Student: The target is an S1 motif domain-containing protein from Hyphomicrobiales: MNIPTDKIKKCDWSGGKVIKEMVEQTGAKISVEDSGTITIASSDKDAIESAKVRIHQIVDEPEVGEIYKGKVVKVVNFGAFVNFFGPRDGLVHISQLSNERTSQVTDVVNENDDVFVKLIGFDDRGKSKLTMKGINQESGLEESGASESNSKPEKNKQRRKKKD

The starting design is an 85-residue minibinder: GYYLLARFRLDDDMFPSILIDDNGRFYESFVDSEEEFEYGYVYPDDEDFVELKDEEEVELFFSYYSDRALELFRRGLRRWREENQ

Predicted complex (target, then binder):
Amino acid sequence: MNIPTDKIKKCDWSGGKVIKEMVEQTGAKISVEDSGTITIASSDKDAIESAKVRIHQIVDEPEVGEIYKGKVVKVVNFGAFVNFFGPRDGLVHISQLSNERTSQVTDVVNENDDVFVKLIGFDDRGKSKLTMKGINQESGLEESGASESNSKPEKNKQRRKKKD
Amino acid sequence: GYYLLARFRLDDDMFPSILIDDNGRFYESFVDSEEEFEYGYVYPDDEDFVELKDEEEVELFFSYYSDRALELFRRGLRRWREENQ
């Protein structure tokens, strides 16, 4: 198993806290080489699999524009925090919960709800910004206001104002 | 009236503003353009605001997004409290 070398610092792999937690949780022996090679050893195959999953969740990055199935972990008046990618949480701001205005977050979602969210970007602190707008919560597929004919350039209707 | 405590950029066209009313209730309001931030009373055209639970919820909001906005909020709240003792 191999990870990018620039992520070694972020994960504190060299005998640090992340490795200690994984060893304690999984029971597997974990070592990280400077090359990014990770060796996982255990007599218990469930421990090895648990360690592999945990490492992938730490080293993989979510992609902007992709839809993920997540779980609402906390509801506040300004939005909902959603675990959407391994250990990562993001915020669905109240303005992003529905295509229509939302008066209360709990009108749309509650804690422990499974939701589909789209990663739309990151804030100044690198926190994930999520949206539920335009996403069918039964299928997880993006809904178009203009069906499959989204080839229309409607988003550029103010083209002449840019020339002013 | 409403007193502007903080503003920050959430997106290219979304600038959340935190307001406090005469009773000490907190609100989130949105503007769609970046305006220069100044502490003081504001007179919005409508009251389509999201009421926040309390000061802790406002701090959670800012601690998630921006240390600068959190500092602006704390400073603004001190100014408002001094004016409304």

How does it sit?

Tutor: All structures and binding outcomes here are computed, not measured. The binder's second helix lies across target Lys74, Val76, Asn77, Phe78, Phe81 and Leu91. Its third strand and Leu10 meet target His93, while its Asp11, Asp48 and Asp67 form salt bridges with target Lys129, Arg101 and Arg125, respectively.

Student: Does a variant with L10I, E28V, V50S and G76A retain, exceed or fall short of the starting design's binding?

Tutor: It is predicted to fall short, with no reliable pose. Binder Leu10 and Glu28 originally touch target His93, Val50 touches target Ile94, and Gly76 has no steady partner. No single mutation can be blamed.

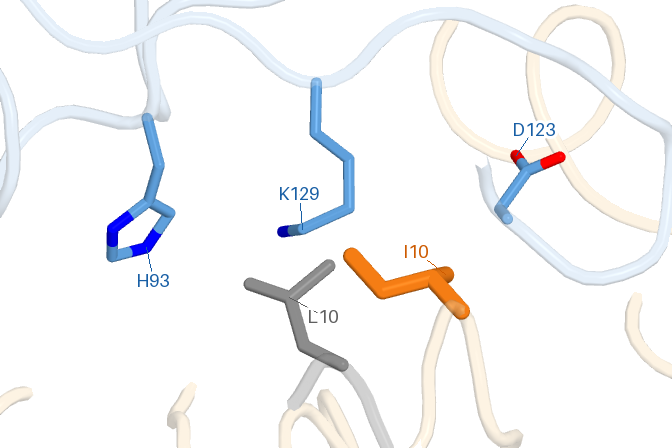
L10I near target His93, Asp123 and Lys129, with the old side chain gray, the new one orange and target residues blue. Here and below, any dashes link polar atoms that lie close in one sampled model; a bond that most other predictions lack is treated as absent in the text.

Student: Does Y64Q strengthen or weaken the complex?

Tutor: It is predicted to weaken it, leaving the pose uncertain. Tyr64, in the binder's second helix, lies against target Phe81, Leu91 and Lys127 and hydrogen-bonds to the backbone of target Leu91 and Ser128. Glutamine can hydrogen-bond, but probably cannot replace the ring's broad surface.

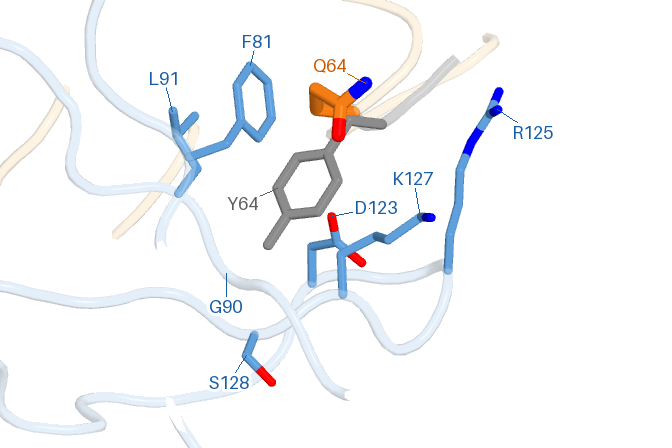
Y64Q with surrounding target residues, including Phe81, Leu91 and Lys127.

Student: Is E57Q worth it?

Tutor: Probably not; binding is predicted to fall, and no dependable pose emerges. Glu57, in the same helix, rests on target Val76, Asn77 and Phe78 and hydrogen-bonds to the Asn77 backbone. Glutamine has nearly the same shape, so the charged carboxylate may be the better acceptor here.

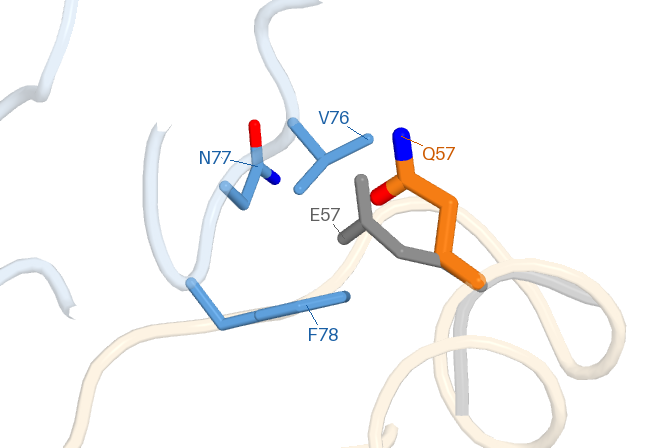
E57Q laid onto the earlier pose, beside target Val76, Asn77 and Phe78.

Student: How does L10A compare with the starting design?

Tutor: Its predicted binding exceeds it, making this the best design so far. This binder loop position gives up touching target His93 but keeps its backbone hydrogen bond to target Lys129. The pose shifts and binder Met14 reaches His93, perhaps because the smaller alanine makes room.

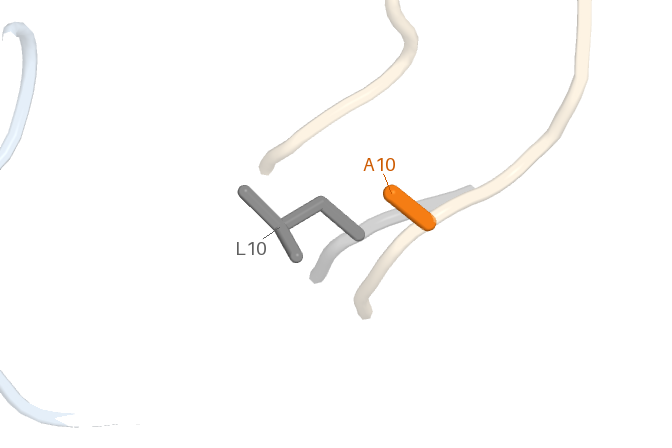
L10A, with the old binder laid onto the new pose.

Student: Does adding M14F make the complex stronger or weaker?

Tutor: Stronger, by prediction, so it is carried forward with L10A. Like methionine, phenylalanine in this loop lies against target His93, and its flat, rigid ring may fit the imidazole better. The gain comes despite a shift that breaks binder Asp48's salt bridge to target Arg101.

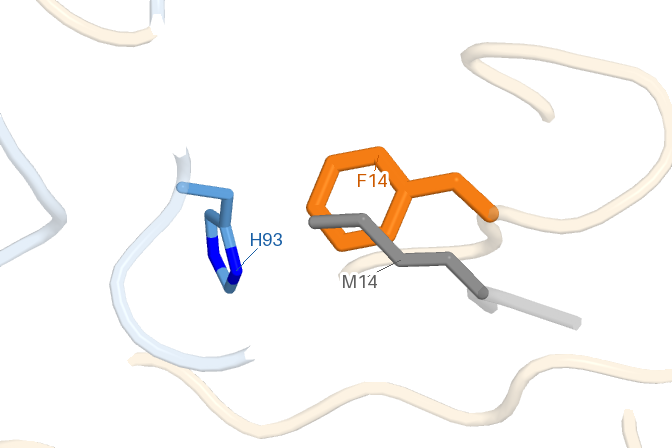
M14F beside target His93.

Student: Would Y43F be worthwhile?

Tutor: Probably not; predicted binding drops. Neither ring at this binder loop position steadily touches the target. In the shifted pose, binder Asp48 regains target Arg101 while binder Glu47 stops resting on it, and binder Tyr64 meets target Gly90. These contacts do not clearly explain the drop.

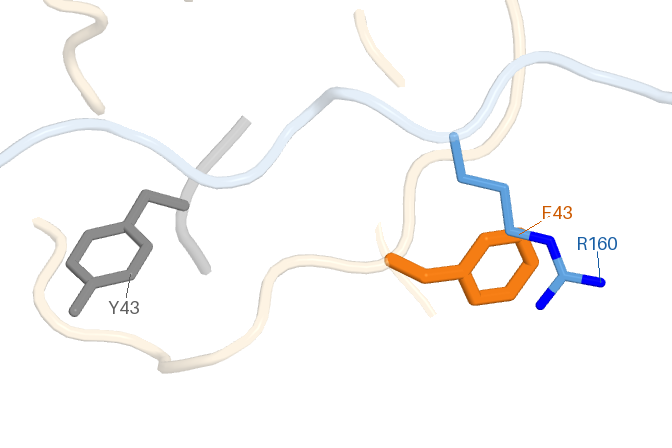
Y43F near target Arg160, with the old binder laid onto the new pose.

Student: Do E28S, D32E, Y43K and L52I together match the best design so far?

Tutor: They are predicted to fall far short, without a trustworthy pose. Binder Glu28 was hydrogen-bonding to target His93 and Leu52 was resting on target Phe78, while Asp32 and Tyr43 had no steady partners. Disturbing those contacts is a plausible cause, but the effects cannot be separated.

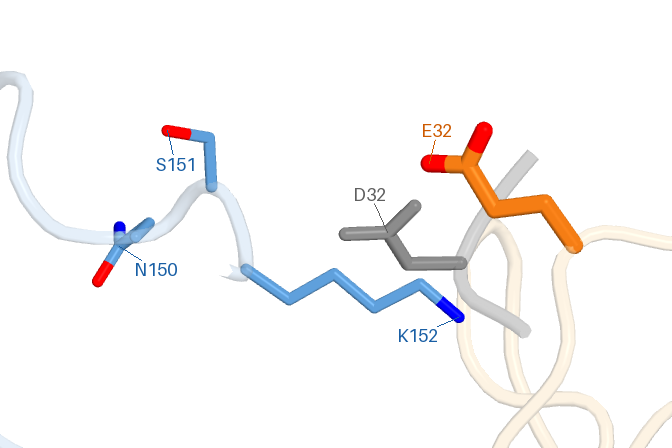
D32E laid onto the earlier pose, near target Asn150, Ser151 and Lys152.

Student: Does K53S strengthen or weaken things?

Tutor: It greatly weakens the modelled complex. Lysine and serine in this binder loop both only graze target Asn77, so the local contact explains little. The pose moves, though: binder Phe14 and Glu28 stop resting on target His93, and binder Phe30 leaves target Ser95. Recovering the salt bridge from binder Asp48 to target Arg101 apparently cannot compensate.

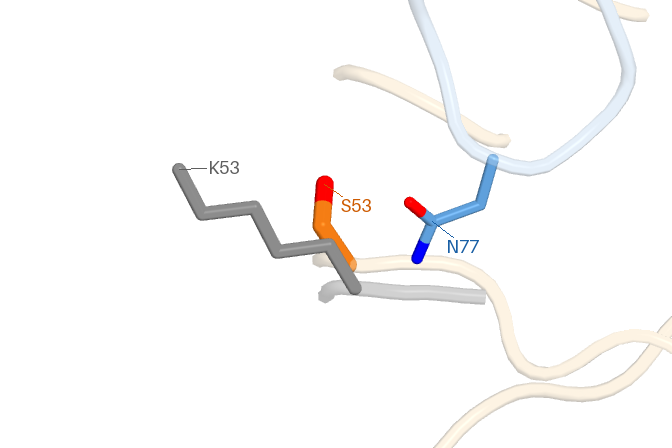
K53S beside target Asn77.

Student: I'm thinking about Y41E. Worth it?

Tutor: Probably not; binding is expected to decline. Binder loop residue Tyr41 brushes target Arg160, whereas glutamate finds no steady partner. The pose shifts, pairing binder Asp13 with target Lys152 and binder Asp48 with target Arg101, which binder Glu47 no longer rests on. Extra salt bridges need not mean a better design.

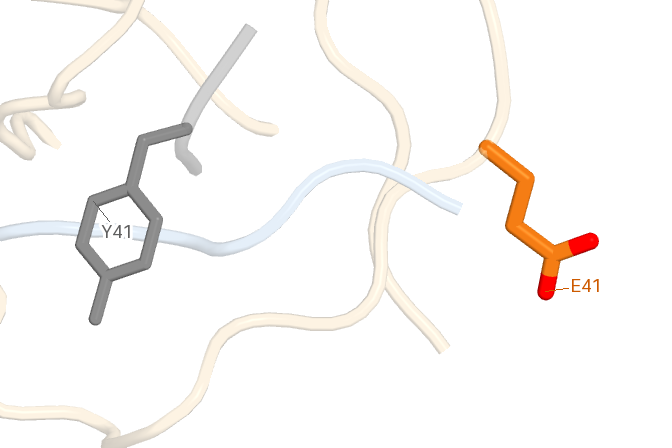
Y41E, with the old binder laid onto the new pose.

Student: Does E47D retain the binding of the best design so far?

Tutor: It falls short in the prediction. Glu47, in a binder loop, lies against target Arg101 and hydrogen-bonds to it through its own backbone. Aspartate keeps the charge but loses the contact, possibly because it is shorter. As the pose shifts, binder Asp48 pairs with Arg101 and binder Phe30 leaves target Ser95.

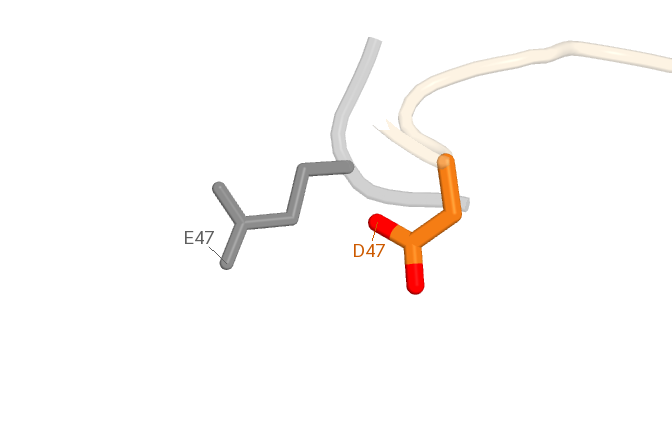
E47D, with the old binder laid onto the new pose.

Student: Does G1L help or hurt the complex?

Tutor: It is predicted to hurt. Neither residue at the binder's N-terminus steadily touches the target, so the cause is unclear. Again the pose moves: binder Asp48 replaces Glu47 against target Arg101, and binder Phe30 comes off target Ser95.

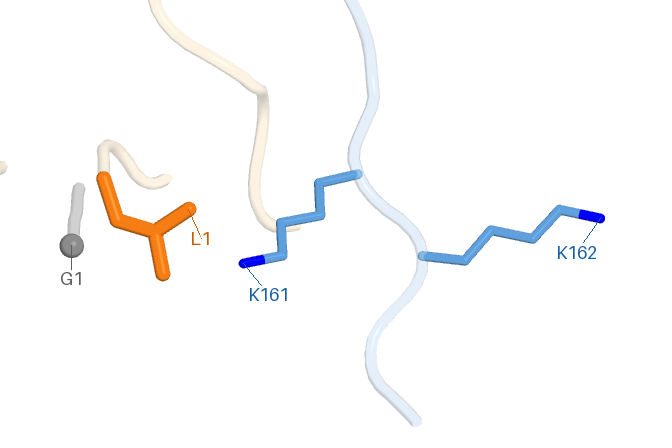
G1L near target Lys161 and Lys162.

Student: Is combining D13S, E28H, D32E and G76S worth it?

Tutor: Probably, yes. A large gain in binding is predicted, and all four join the best design so far. In the binder's loops, Ser13 now hydrogen-bonds to target Lys129 and Glu32 forms a salt bridge with target Lys152, where neither aspartate had a steady partner. Binder His28 keeps the strand's hydrogen bond to target His93, though without glutamate's packing. Ser76, in the binder's third helix, makes no steady contact.

Nearby, binder Arg9 forms a salt bridge with target Asp124, binder Ala10 bonds to that residue backbone to backbone, and binder Asp11 settles against target Asp123. This network seems to outweigh the loss of binder Tyr64's hydrogen bonds to target Leu91 and Ser128, and of binder Leu60's packing on target Phe78. No one mutation can take the credit.

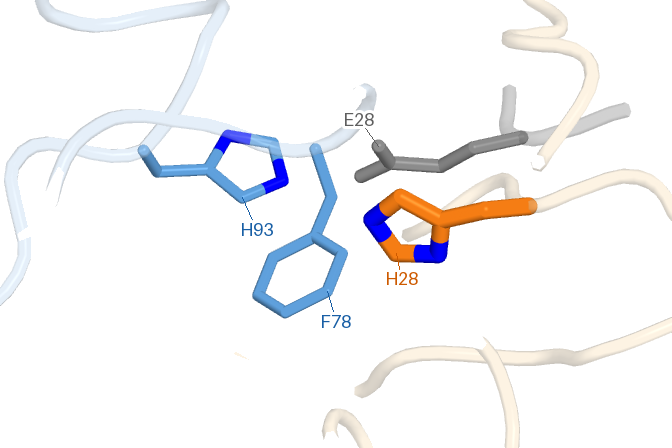
E28H beside target Phe78 and His93.

Student: Where does F37Y stand against that design?

Tutor: It retains about the same predicted binding, and is not carried forward. Neither ring at this position in the binder's first helix steadily contacts the target, so the added hydroxyl presumably has little to do.

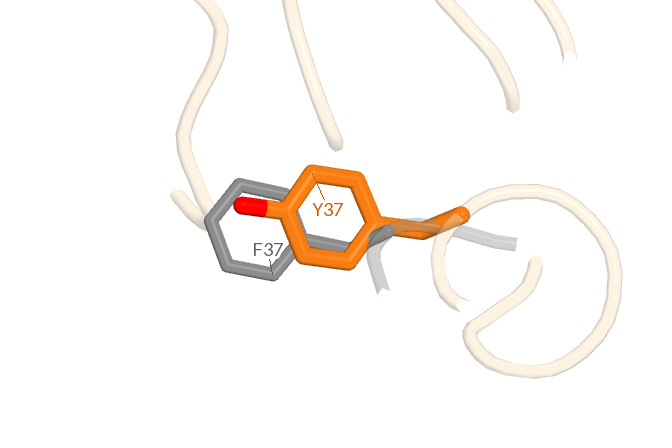
A close-up of F37Y.

Student: Does F30A strengthen or weaken the complex?

Tutor: It sharply weakens predicted binding. Phe30, in the binder's third strand, covers target His93 and Ser95; alanine only skims them and Ile94. The pose shifts, separating binder Asp11 from target Asp123 and binder Ser13 from target Lys129. The ring's bulk seems to help hold that loop against the target too.

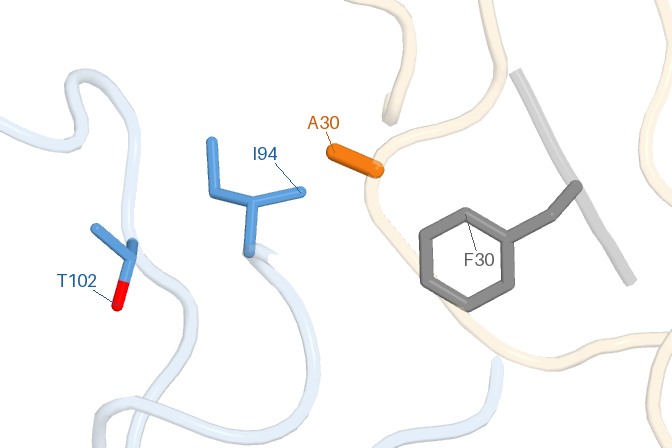
F30A near target Ile94 and Thr102, with the old binder laid onto the new pose.

Student: Is L60P worth trying?

Tutor: Probably not; predicted binding falls steeply, and no convincing pose remains. Binder Leu60 only lightly touches target Lys74, Val76, Phe78 and Phe81. But proline lacks the backbone NH a helix needs, so it probably distorts the helix carrying binder Glu57 and Tyr64.

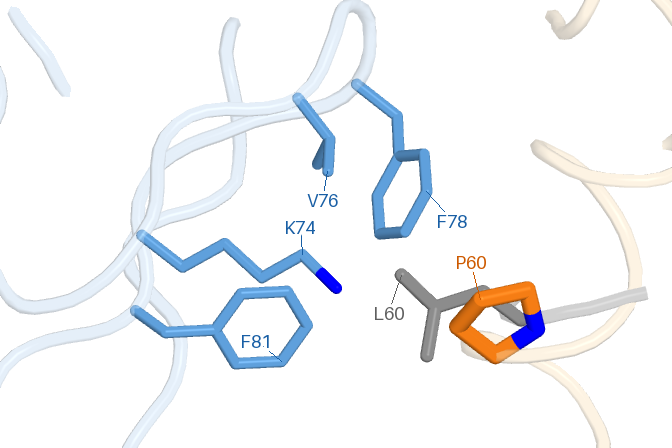
L60P laid onto the earlier pose, near target Lys74, Val76, Phe78 and Phe81.

Student: Does S63R retain, exceed or fall short of the best design so far?

Tutor: It roughly retains the predicted binding and is not adopted. This position in the binder's second helix hydrogen-bonds to target Arg125 through its backbone, which arginine supplies as well as serine does.

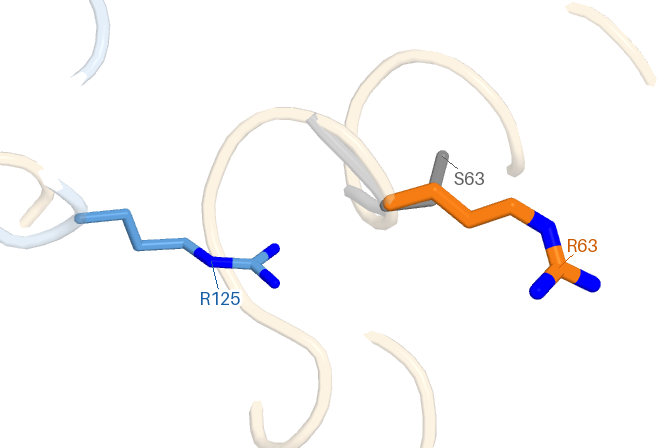
S63R beside target Arg125.

Student: Which design is best overall?

Tutor: The one carrying L10A, D13S, M14F, E28H, D32E and G76S. Its interface is confidently modelled, and it is predicted to bind far better than the start: GYYLLARFRADDSFFPSILIDDNGRFYHSFVESEEEFEYGYVYPDDEDFVELKDEEEVELFFSYYSDRALELFRRSLRRWREENQ

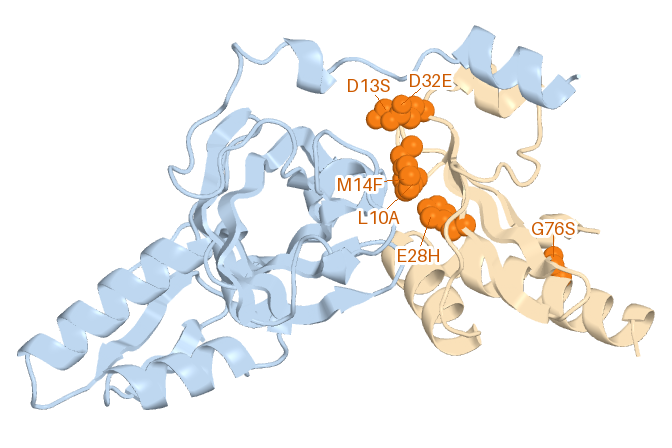
The final complex, with the target pale blue, the binder pale orange and side chains that differ from the start as orange spheres.

Student: So what does this target want from a binder?

Tutor: The predictions favor aromatic rings at binder positions 14 and 30 against target His93, with a hydrogen-bonding partner at 28 and a small residue at 10. They favor an intact second helix, with glutamate at 57 for the target's Asn77 backbone and tyrosine at 64 over target Phe81 and Leu91.

Around these, the best design matches the target's charged residues: binder Arg9 with Asp124, and binder Asp11 and Ser13 with Lys129. Binder Glu32, Asp48 and Asp67 pair with target Lys152, Arg101 and Arg125, though these contacts are not tested individually. Binder positions 37 and 63 tolerate the changes tried.

The predictions argue against removing the rings at binder positions 30 or 64, neutralizing Glu57, shortening Glu47 or putting proline in the second helix. They also discourage trading packing around target His93 and Ser95 for a salt bridge, or assuming that binder positions with little target contact, such as 1, 41, 43 and 53, are free to change.